Side-chain replacements in a minibinder against a bacterial XRE family regulator

A helical methionine, flanked by lysine and arginine, marks the site examined here on a bacterial XRE family transcriptional regulator. The binder is a 93-residue miniprotein. All structures and binding effects below are predicted, and none is measured.

Target sequence: MTAEPEERAEAQSTERNHGPQPIAALLERHGLKPSQLVEASGEQLTHKMVARAVKGRELTANVRGKVLRALNAASGESYAERDLFTYTPRS

Starting binder sequence: MNKGKTKEERIKELKDKIEVAFLEGIYAYEEKNGKYFPSDFAYNLEKIFGGDPTVEELYELLDEFREIIKNEMQYYYQKAKSLIEELEELEKQ

Backbone model:
Amino acid sequence: MTAEPEERAEAQSTERNHGPQPIAALLERHGLKPSQLVEASGEQLTHKMVARAVKGRELTANVRGKVLRALNAASGESYAERDLFTYTPRS
Amino acid sequence: MNKGKTKEERIKELKDKIEVAFLEGIYAYEEKNGKYFPSDFAYNLEKIFGGDPTVEELYELLDEFREIIKNEMQYYYQKAKSLIEELEELEKQ
Repeated sequence: MTAEPEERAEAQSTERNHGPQPIAALLERHGLKPSQLVEASGEQLTHKMVARAVKGRELTANVRGKVLRALNAASGESYAERDLFTYTPRS
Repeated sequence: MNKGKTKEERIKELKDKIEVAFLEGIYAYEEKNGKYFPSDFAYNLEKIFGGDPTVEELYELLDEFREIIKNEMQYYYQKAKSLIEELEELEKQ
């Protein structure tokens, strides 16, 4: 293991943690567990992705889209990404 | 055999599975080690999968992933490798 990649990762850790996200309240409102989003998804969505979505560990644009589609499928609602996440998409 | 799906649809599914394998490996690594994966890799992964990744780009990502994880996350490394090999074979058809 090289020291440089670890040092860069440690130096940047706080920038990619956005704290608890609005999706947590939406899950509670609808009585939904993360596993139900995974089950409702018609694509490759994993439990780790949903857990990160809730905790605020940064997700890629593709994964945020997957989470959004799963929540809308499971809840029957038409939420937008800004309803689930507090941070701005990079791509 | 997936006779009801087009080649293009199967390629898209494989590329999605490859992205997930890398992301799951990154997430597991971060959980185990209590630190973020190198940001250069994370940005490169997002760039490649935000477009239309080539097999060459995916093998380059795999090599970089291996250098970072060393002996850890071997399940995710082998899964990503196997899926890239499957994609490569599918594109030859």

Each variant is built on the baseline, the best design so far, and compared with it. Residues belong to the binder unless marked as the target's.

D16S shortens an aspartate in helix 1 that rests against target Q44 and forms a salt bridge with target K66. The variant is predicted to bind less avidly than the baseline. No reliable complex emerges, perhaps because neutral serine cannot pair with the lysine's charge.

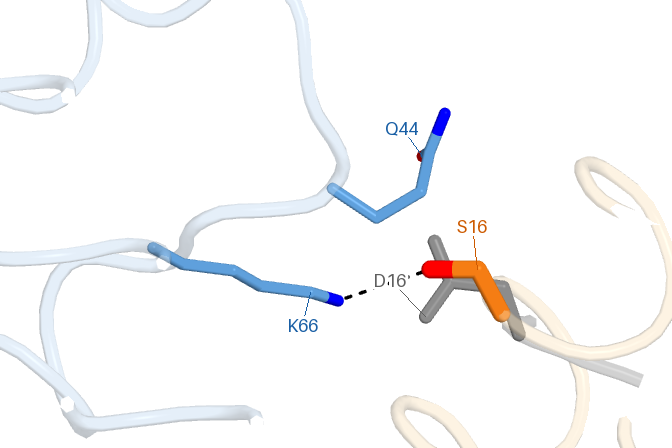
D16S beside target Q44 and K66, with the old side chain gray, the new one orange and target residues blue. Dashes in these pictures mark polar contacts in a single prediction; some don't hold up in repeat predictions, and the text doesn't count them.

S39A+D40E alters helix 2, where S39 hydrogen-bonds to target Q12 and D40 pairs with target R8. This binder is expected to bind more avidly than the baseline, and it becomes the new baseline. A39 leans on target Q12, E40 finds no lasting partner, and K35 leaves target E10. The original polar contacts appear dispensable, but neither replacement can be credited alone.

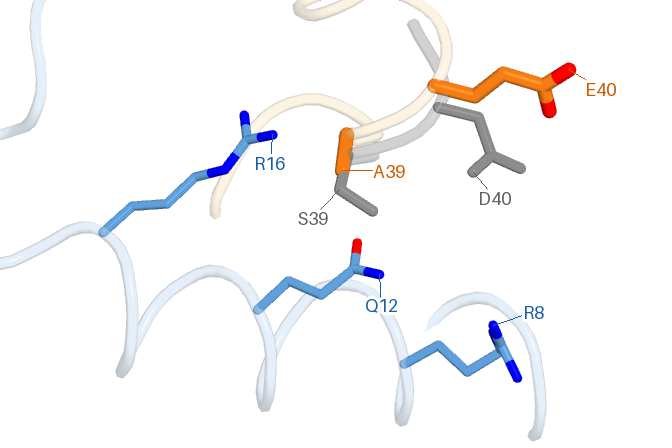
S39A+D40E with target R8, Q12 and R16.

E24K reverses the charge of a helix 1 glutamate that hydrogen-bonds to target T46 and lies against target K48. The predicted effect on affinity is strongly detrimental. The binder has no dependable placement, plausibly because lysine cannot accept the hydrogen bond and brings positive charge toward target K48.

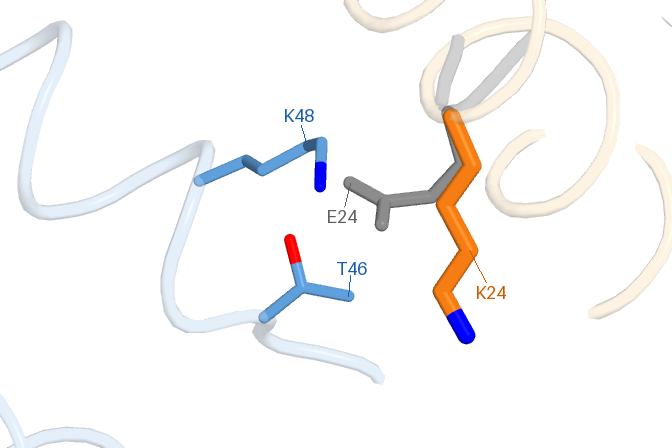
E24K laid onto the earlier design's pose, with target T46 and K48.

Y43K replaces a helix 2 tyrosine that initially touches target R90 but has no stable contact in the current baseline. Computed binding strength seems higher, and K43 is carried forward. The lysine has no consistent partner either, so the contacts leave the gain unexplained.

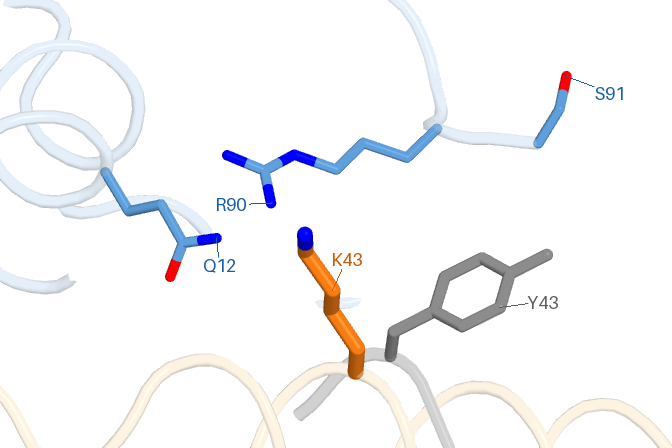
Y43K with target Q12, R90 and S91.

A42M enlarges a helix 2 alanine that only grazes target R16. The model indicates improved binding, and M42 joins the baseline. Methionine also just brushes that arginine, and no new contact accounts for the benefit.

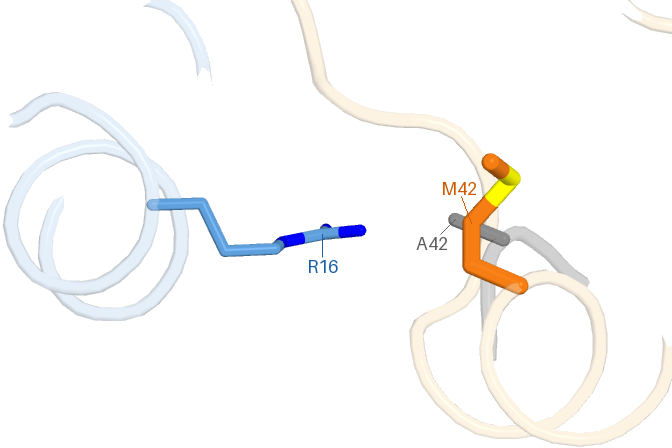
A42M with target R16.

F37Y adds a hydroxyl to a loop residue whose backbone hydrogen-bonds to target R16. The variant is predicted to bind far less avidly than the baseline. Y37 lies against target R16 without that bond, while neighboring Y36 loses its hydrogen bond to the backbone of target S13 and its packing against target S13 and R16. The hydroxyl may unseat the loop.

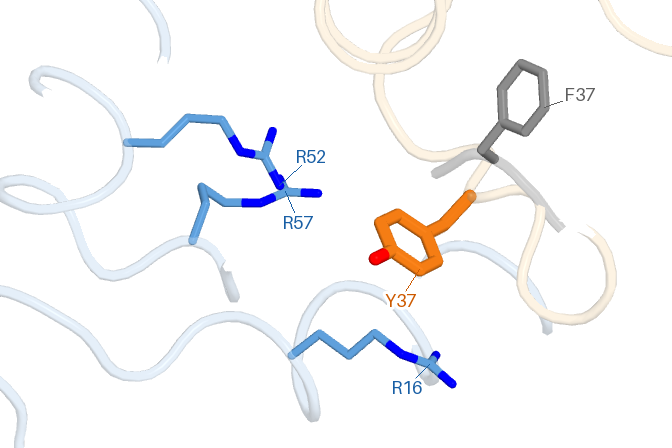
F37Y with target R16, R52 and R57.

E24M+Y36R removes both the glutamate bonded to target T46 and a loop tyrosine. The tyrosine nestles among target Q12, S13, R16 and R57, hydrogen-bonding to target R57 and to the backbone of target S13, R16 and N17. This binder is expected to bind much less avidly than the baseline. No convincing complex forms. Methionine lacks the carboxylate, and arginine could be repelled by the target's arginines, but the two effects cannot be separated.

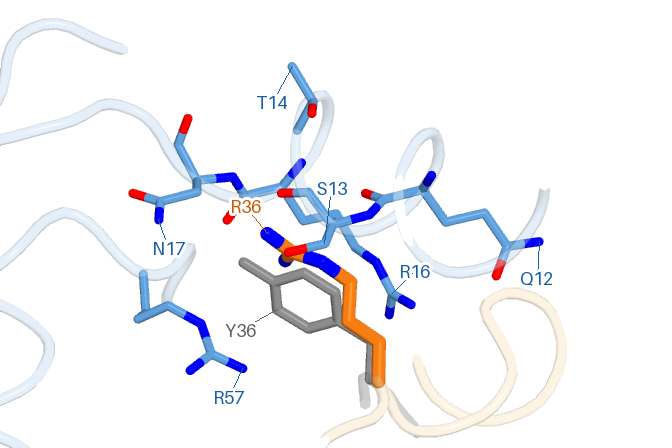
Y36R laid onto the earlier design's pose, with target Q12, S13, T14, R16, N17 and R57.

E19V replaces a helix 1 glutamate that hydrogen-bonds to target N62. The expected effect on affinity is severely detrimental. The model cannot place this binder with confidence. Valine offers no side-chain hydrogen bond, and its branched shape is also less suited to a helix.

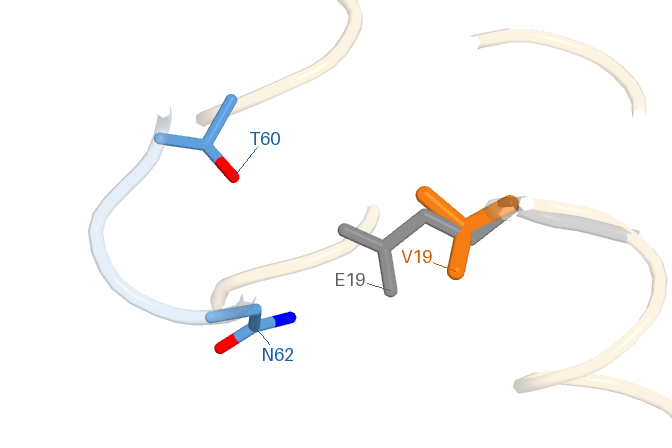
E19V laid onto the earlier design's pose, with target T60 and N62.

V20D puts a charge in helix 1 where valine sits against target Q44 and M49. Predicted binding strength is far lower than for the baseline. The binding geometry becomes uncertain, probably because a carboxylate pressed against methionine gives up water without adequate compensation.

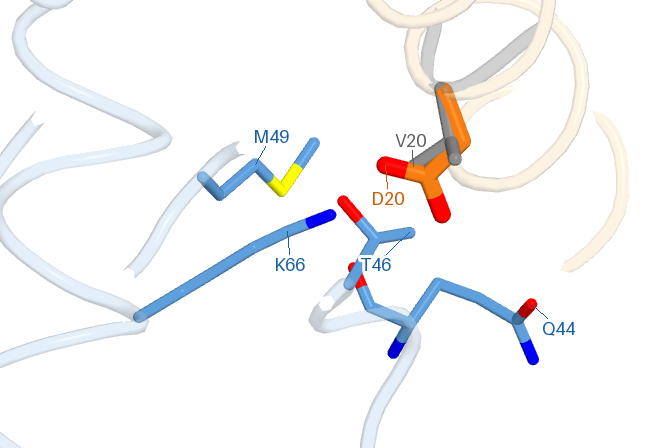
V20D laid onto the earlier design's pose, with target Q44, T46, M49 and K66.

E30I replaces the helix 1 glutamate that forms salt bridges with target R52 and R57. The model points to greatly impaired binding. It finds no trustworthy arrangement, consistent with these arginines needing an acidic partner that isoleucine cannot supply.

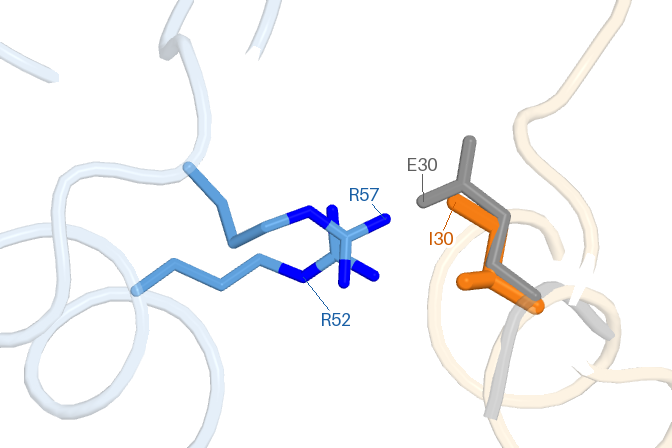
E30I laid onto the earlier design's pose, with target R52 and R57.

E46W introduces a large ring in helix 2, where glutamate touches target T60 and hydrogen-bonds to the backbone of target A61. The variant is predicted to bind far less avidly than the baseline. No well-defined complex results, which could reflect added bulk or the missing carboxylate.

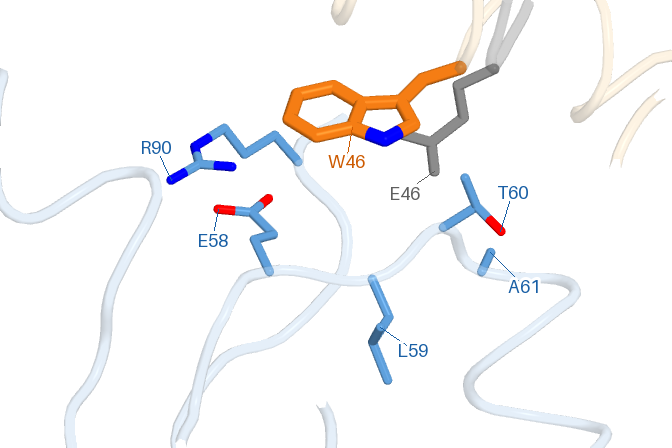
E46W with target E58, L59, T60, A61 and R90.

E46L tests a smaller hydrophobic residue against the same target T60 and A61. This binder is expected to bind much less avidly than the baseline. Its placement is again unresolved. Since leucine is near glutamate in size, the loss of a hydrogen-bond acceptor explains both variants better than bulk does.

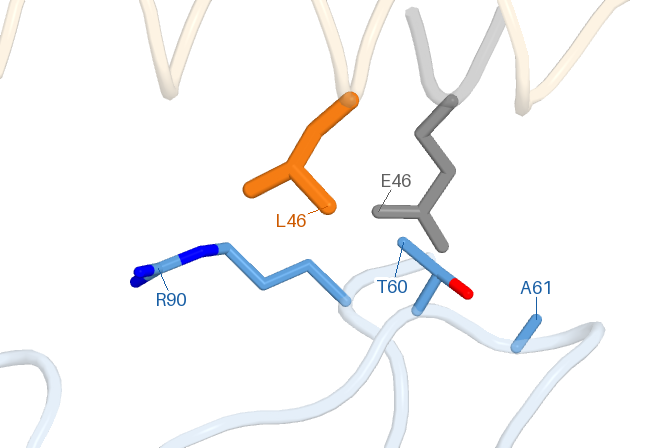
E46L with target T60, A61 and R90.

F49N replaces a helix 2 phenylalanine whose backbone hydrogen-bonds to target N62. The computed effect on affinity is strongly detrimental. N49 touches target N62 without that bond, although D16 gains a hydrogen bond to target N62 and E19 gains one to target T60. The ring may help position the backbone.

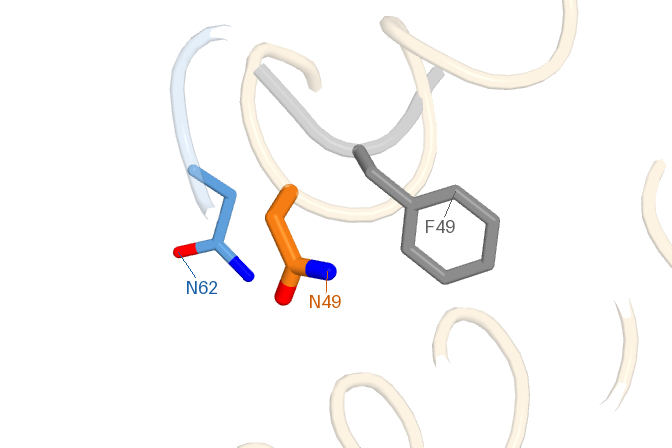
F49N with target N62.

E56K reverses a charge in helix 3, at a position with no persistent target contact. Modelled binding strength seems higher than for the baseline, and K56 is retained. The lysine also stays clear of the target, so any benefit is presumably indirect.

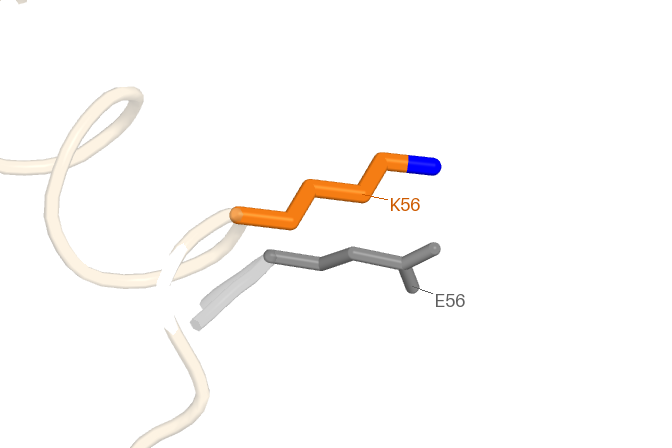
E56K, with no target residue close enough to be drawn.

P38Y replaces a loop proline that starts out against target P5 but has no regular partner in the current baseline. The model predicts sharply impaired binding. Y38 gains no stable contact, Y27 leaves target M49, and Y36 loses its hydrogen bond to the backbone of target N17. Proline's rigidity may hold the loop in shape.

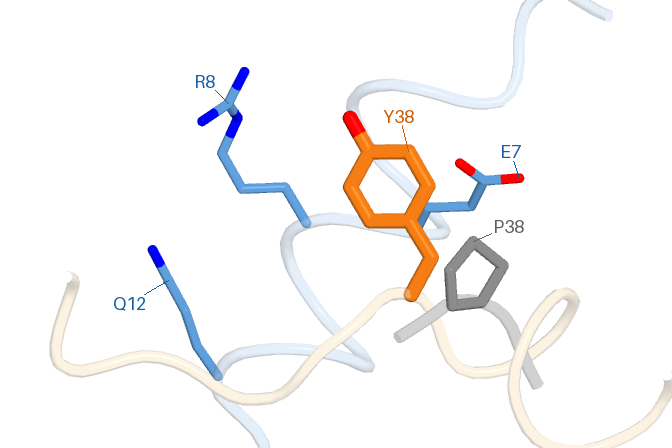
P38Y with target E7, R8 and Q12.

E24T puts a short polar residue in place of the glutamate contacting target T46 and K48. The variant is predicted to bind far less avidly than the baseline. T24 touches only target K48, and E30 loses its salt bridge with target R57, while L23, Y27 and A28 newly meet target T60, L59 and K48, respectively. Every replacement at position 24 removes the carboxylate, suggesting that its reach to target T46 helps align the helix.

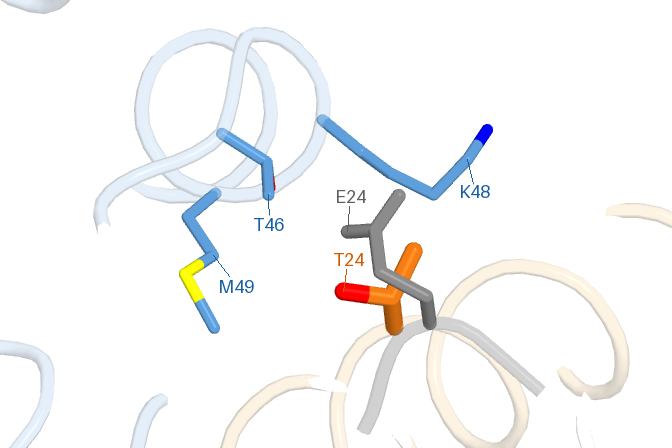
E24T with target T46, K48 and M49.

L23F enlarges a helix 1 leucine that rests on target M49. This binder is expected to bind much less avidly than the baseline. F23 reaches target M49, L59, T60 and V63, D16 bonds to target N62, and E19 engages target T60 and V63. However, E24 loses its hold on target T46 and K48. The ring appears to shift the helix, trading a valuable hydrogen bond for less useful contacts.

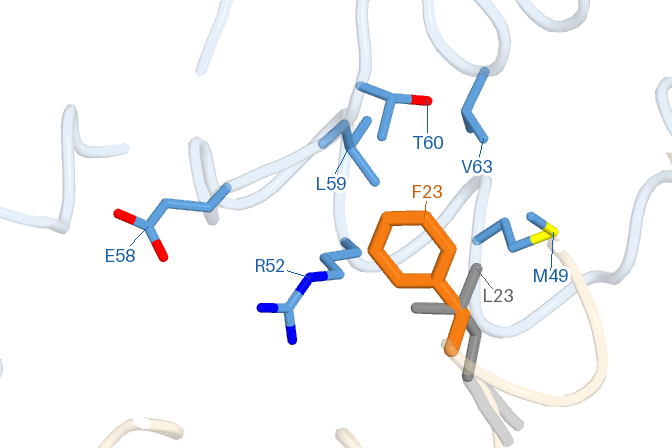
L23F with target M49, R52, E58, L59, T60 and V63.

P38S+F49R changes both the loop proline, which has no lasting contact, and the phenylalanine whose backbone bonds to target N62. The predicted effect on affinity is highly detrimental. S38 remains unpartnered. R49 touches target N62 without the backbone bond and pairs with target E43, but lies near the like charges of target K66 and R69. Elsewhere, Y27 meets target L59, E31 pairs with target K55 and E46 settles against target A61, while E30 loses target R57. Either a looser loop or charge repulsion could contribute.

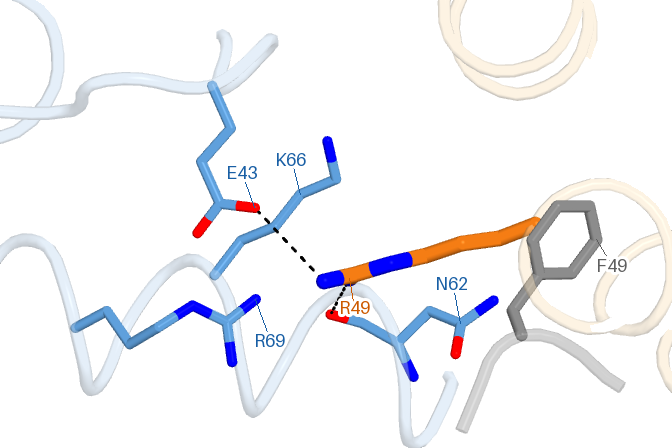
F49R with target E43, N62, K66 and R69.

F49Y adds a hydroxyl to the same phenylalanine beside target N62. Expected binding strength is lower than for the baseline. Y49 keeps the backbone hydrogen bond, so the contacts do not explain the decline. The loss is milder than with F49N, which fits a preference for an aromatic ring.

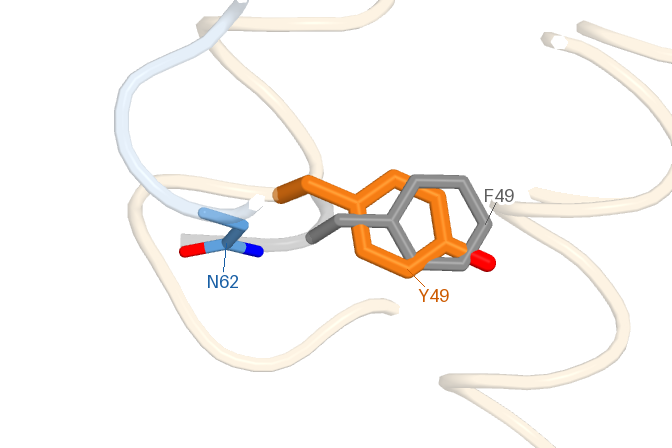
F49Y with target N62.

The best design carries S39A+D40E+A42M+Y43K+E56K. It is predicted to bind far better than the starting design, with a confidently modelled interface, although none of these five residues makes a steady target contact there.

Final binder sequence: MNKGKTKEERIKELKDKIEVAFLEGIYAYEEKNGKYFPAEFMKNLEKIFGGDPTVKELYELLDEFREIIKNEMQYYYQKAKSLIEELEELEKQ

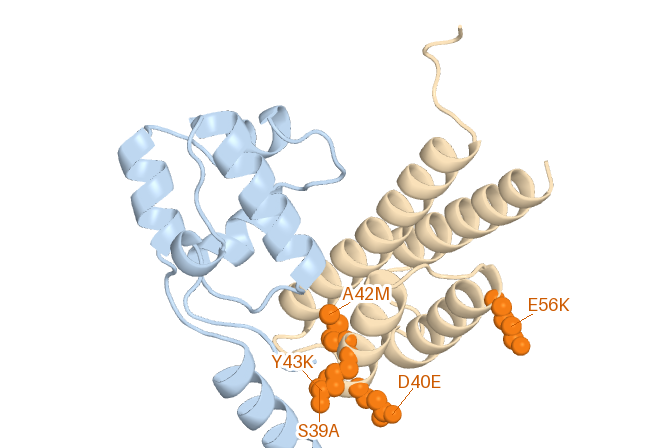
The final complex, with the target pale blue, the binder pale orange and side chains that differ from the start shown as orange spheres.

Against this target, the predictions favor a hydrophobic center framed by acidic side chains. V20 and L23 suit target M49, alongside Y27, which is not itself varied. Around them, the preferred pairings are D16 with target K66, E19 with target N62, E24 with target T46 and K48, E30 with target R52 and R57, and E46 with the backbone of target A61. The predictions also favor phenylalanine at position 49 and an intact Y36, F37 and P38 loop beside target R16, though Y36 is tested only in combination.

The changes to avoid are removal of those carboxylates, an acid at position 20, extra bulk at 23 and added hydroxyls at 37 or 49. New contacts do not make up for displacing established ones in these models, and the predicted gains come from peripheral positions, with the central interface residues left in place.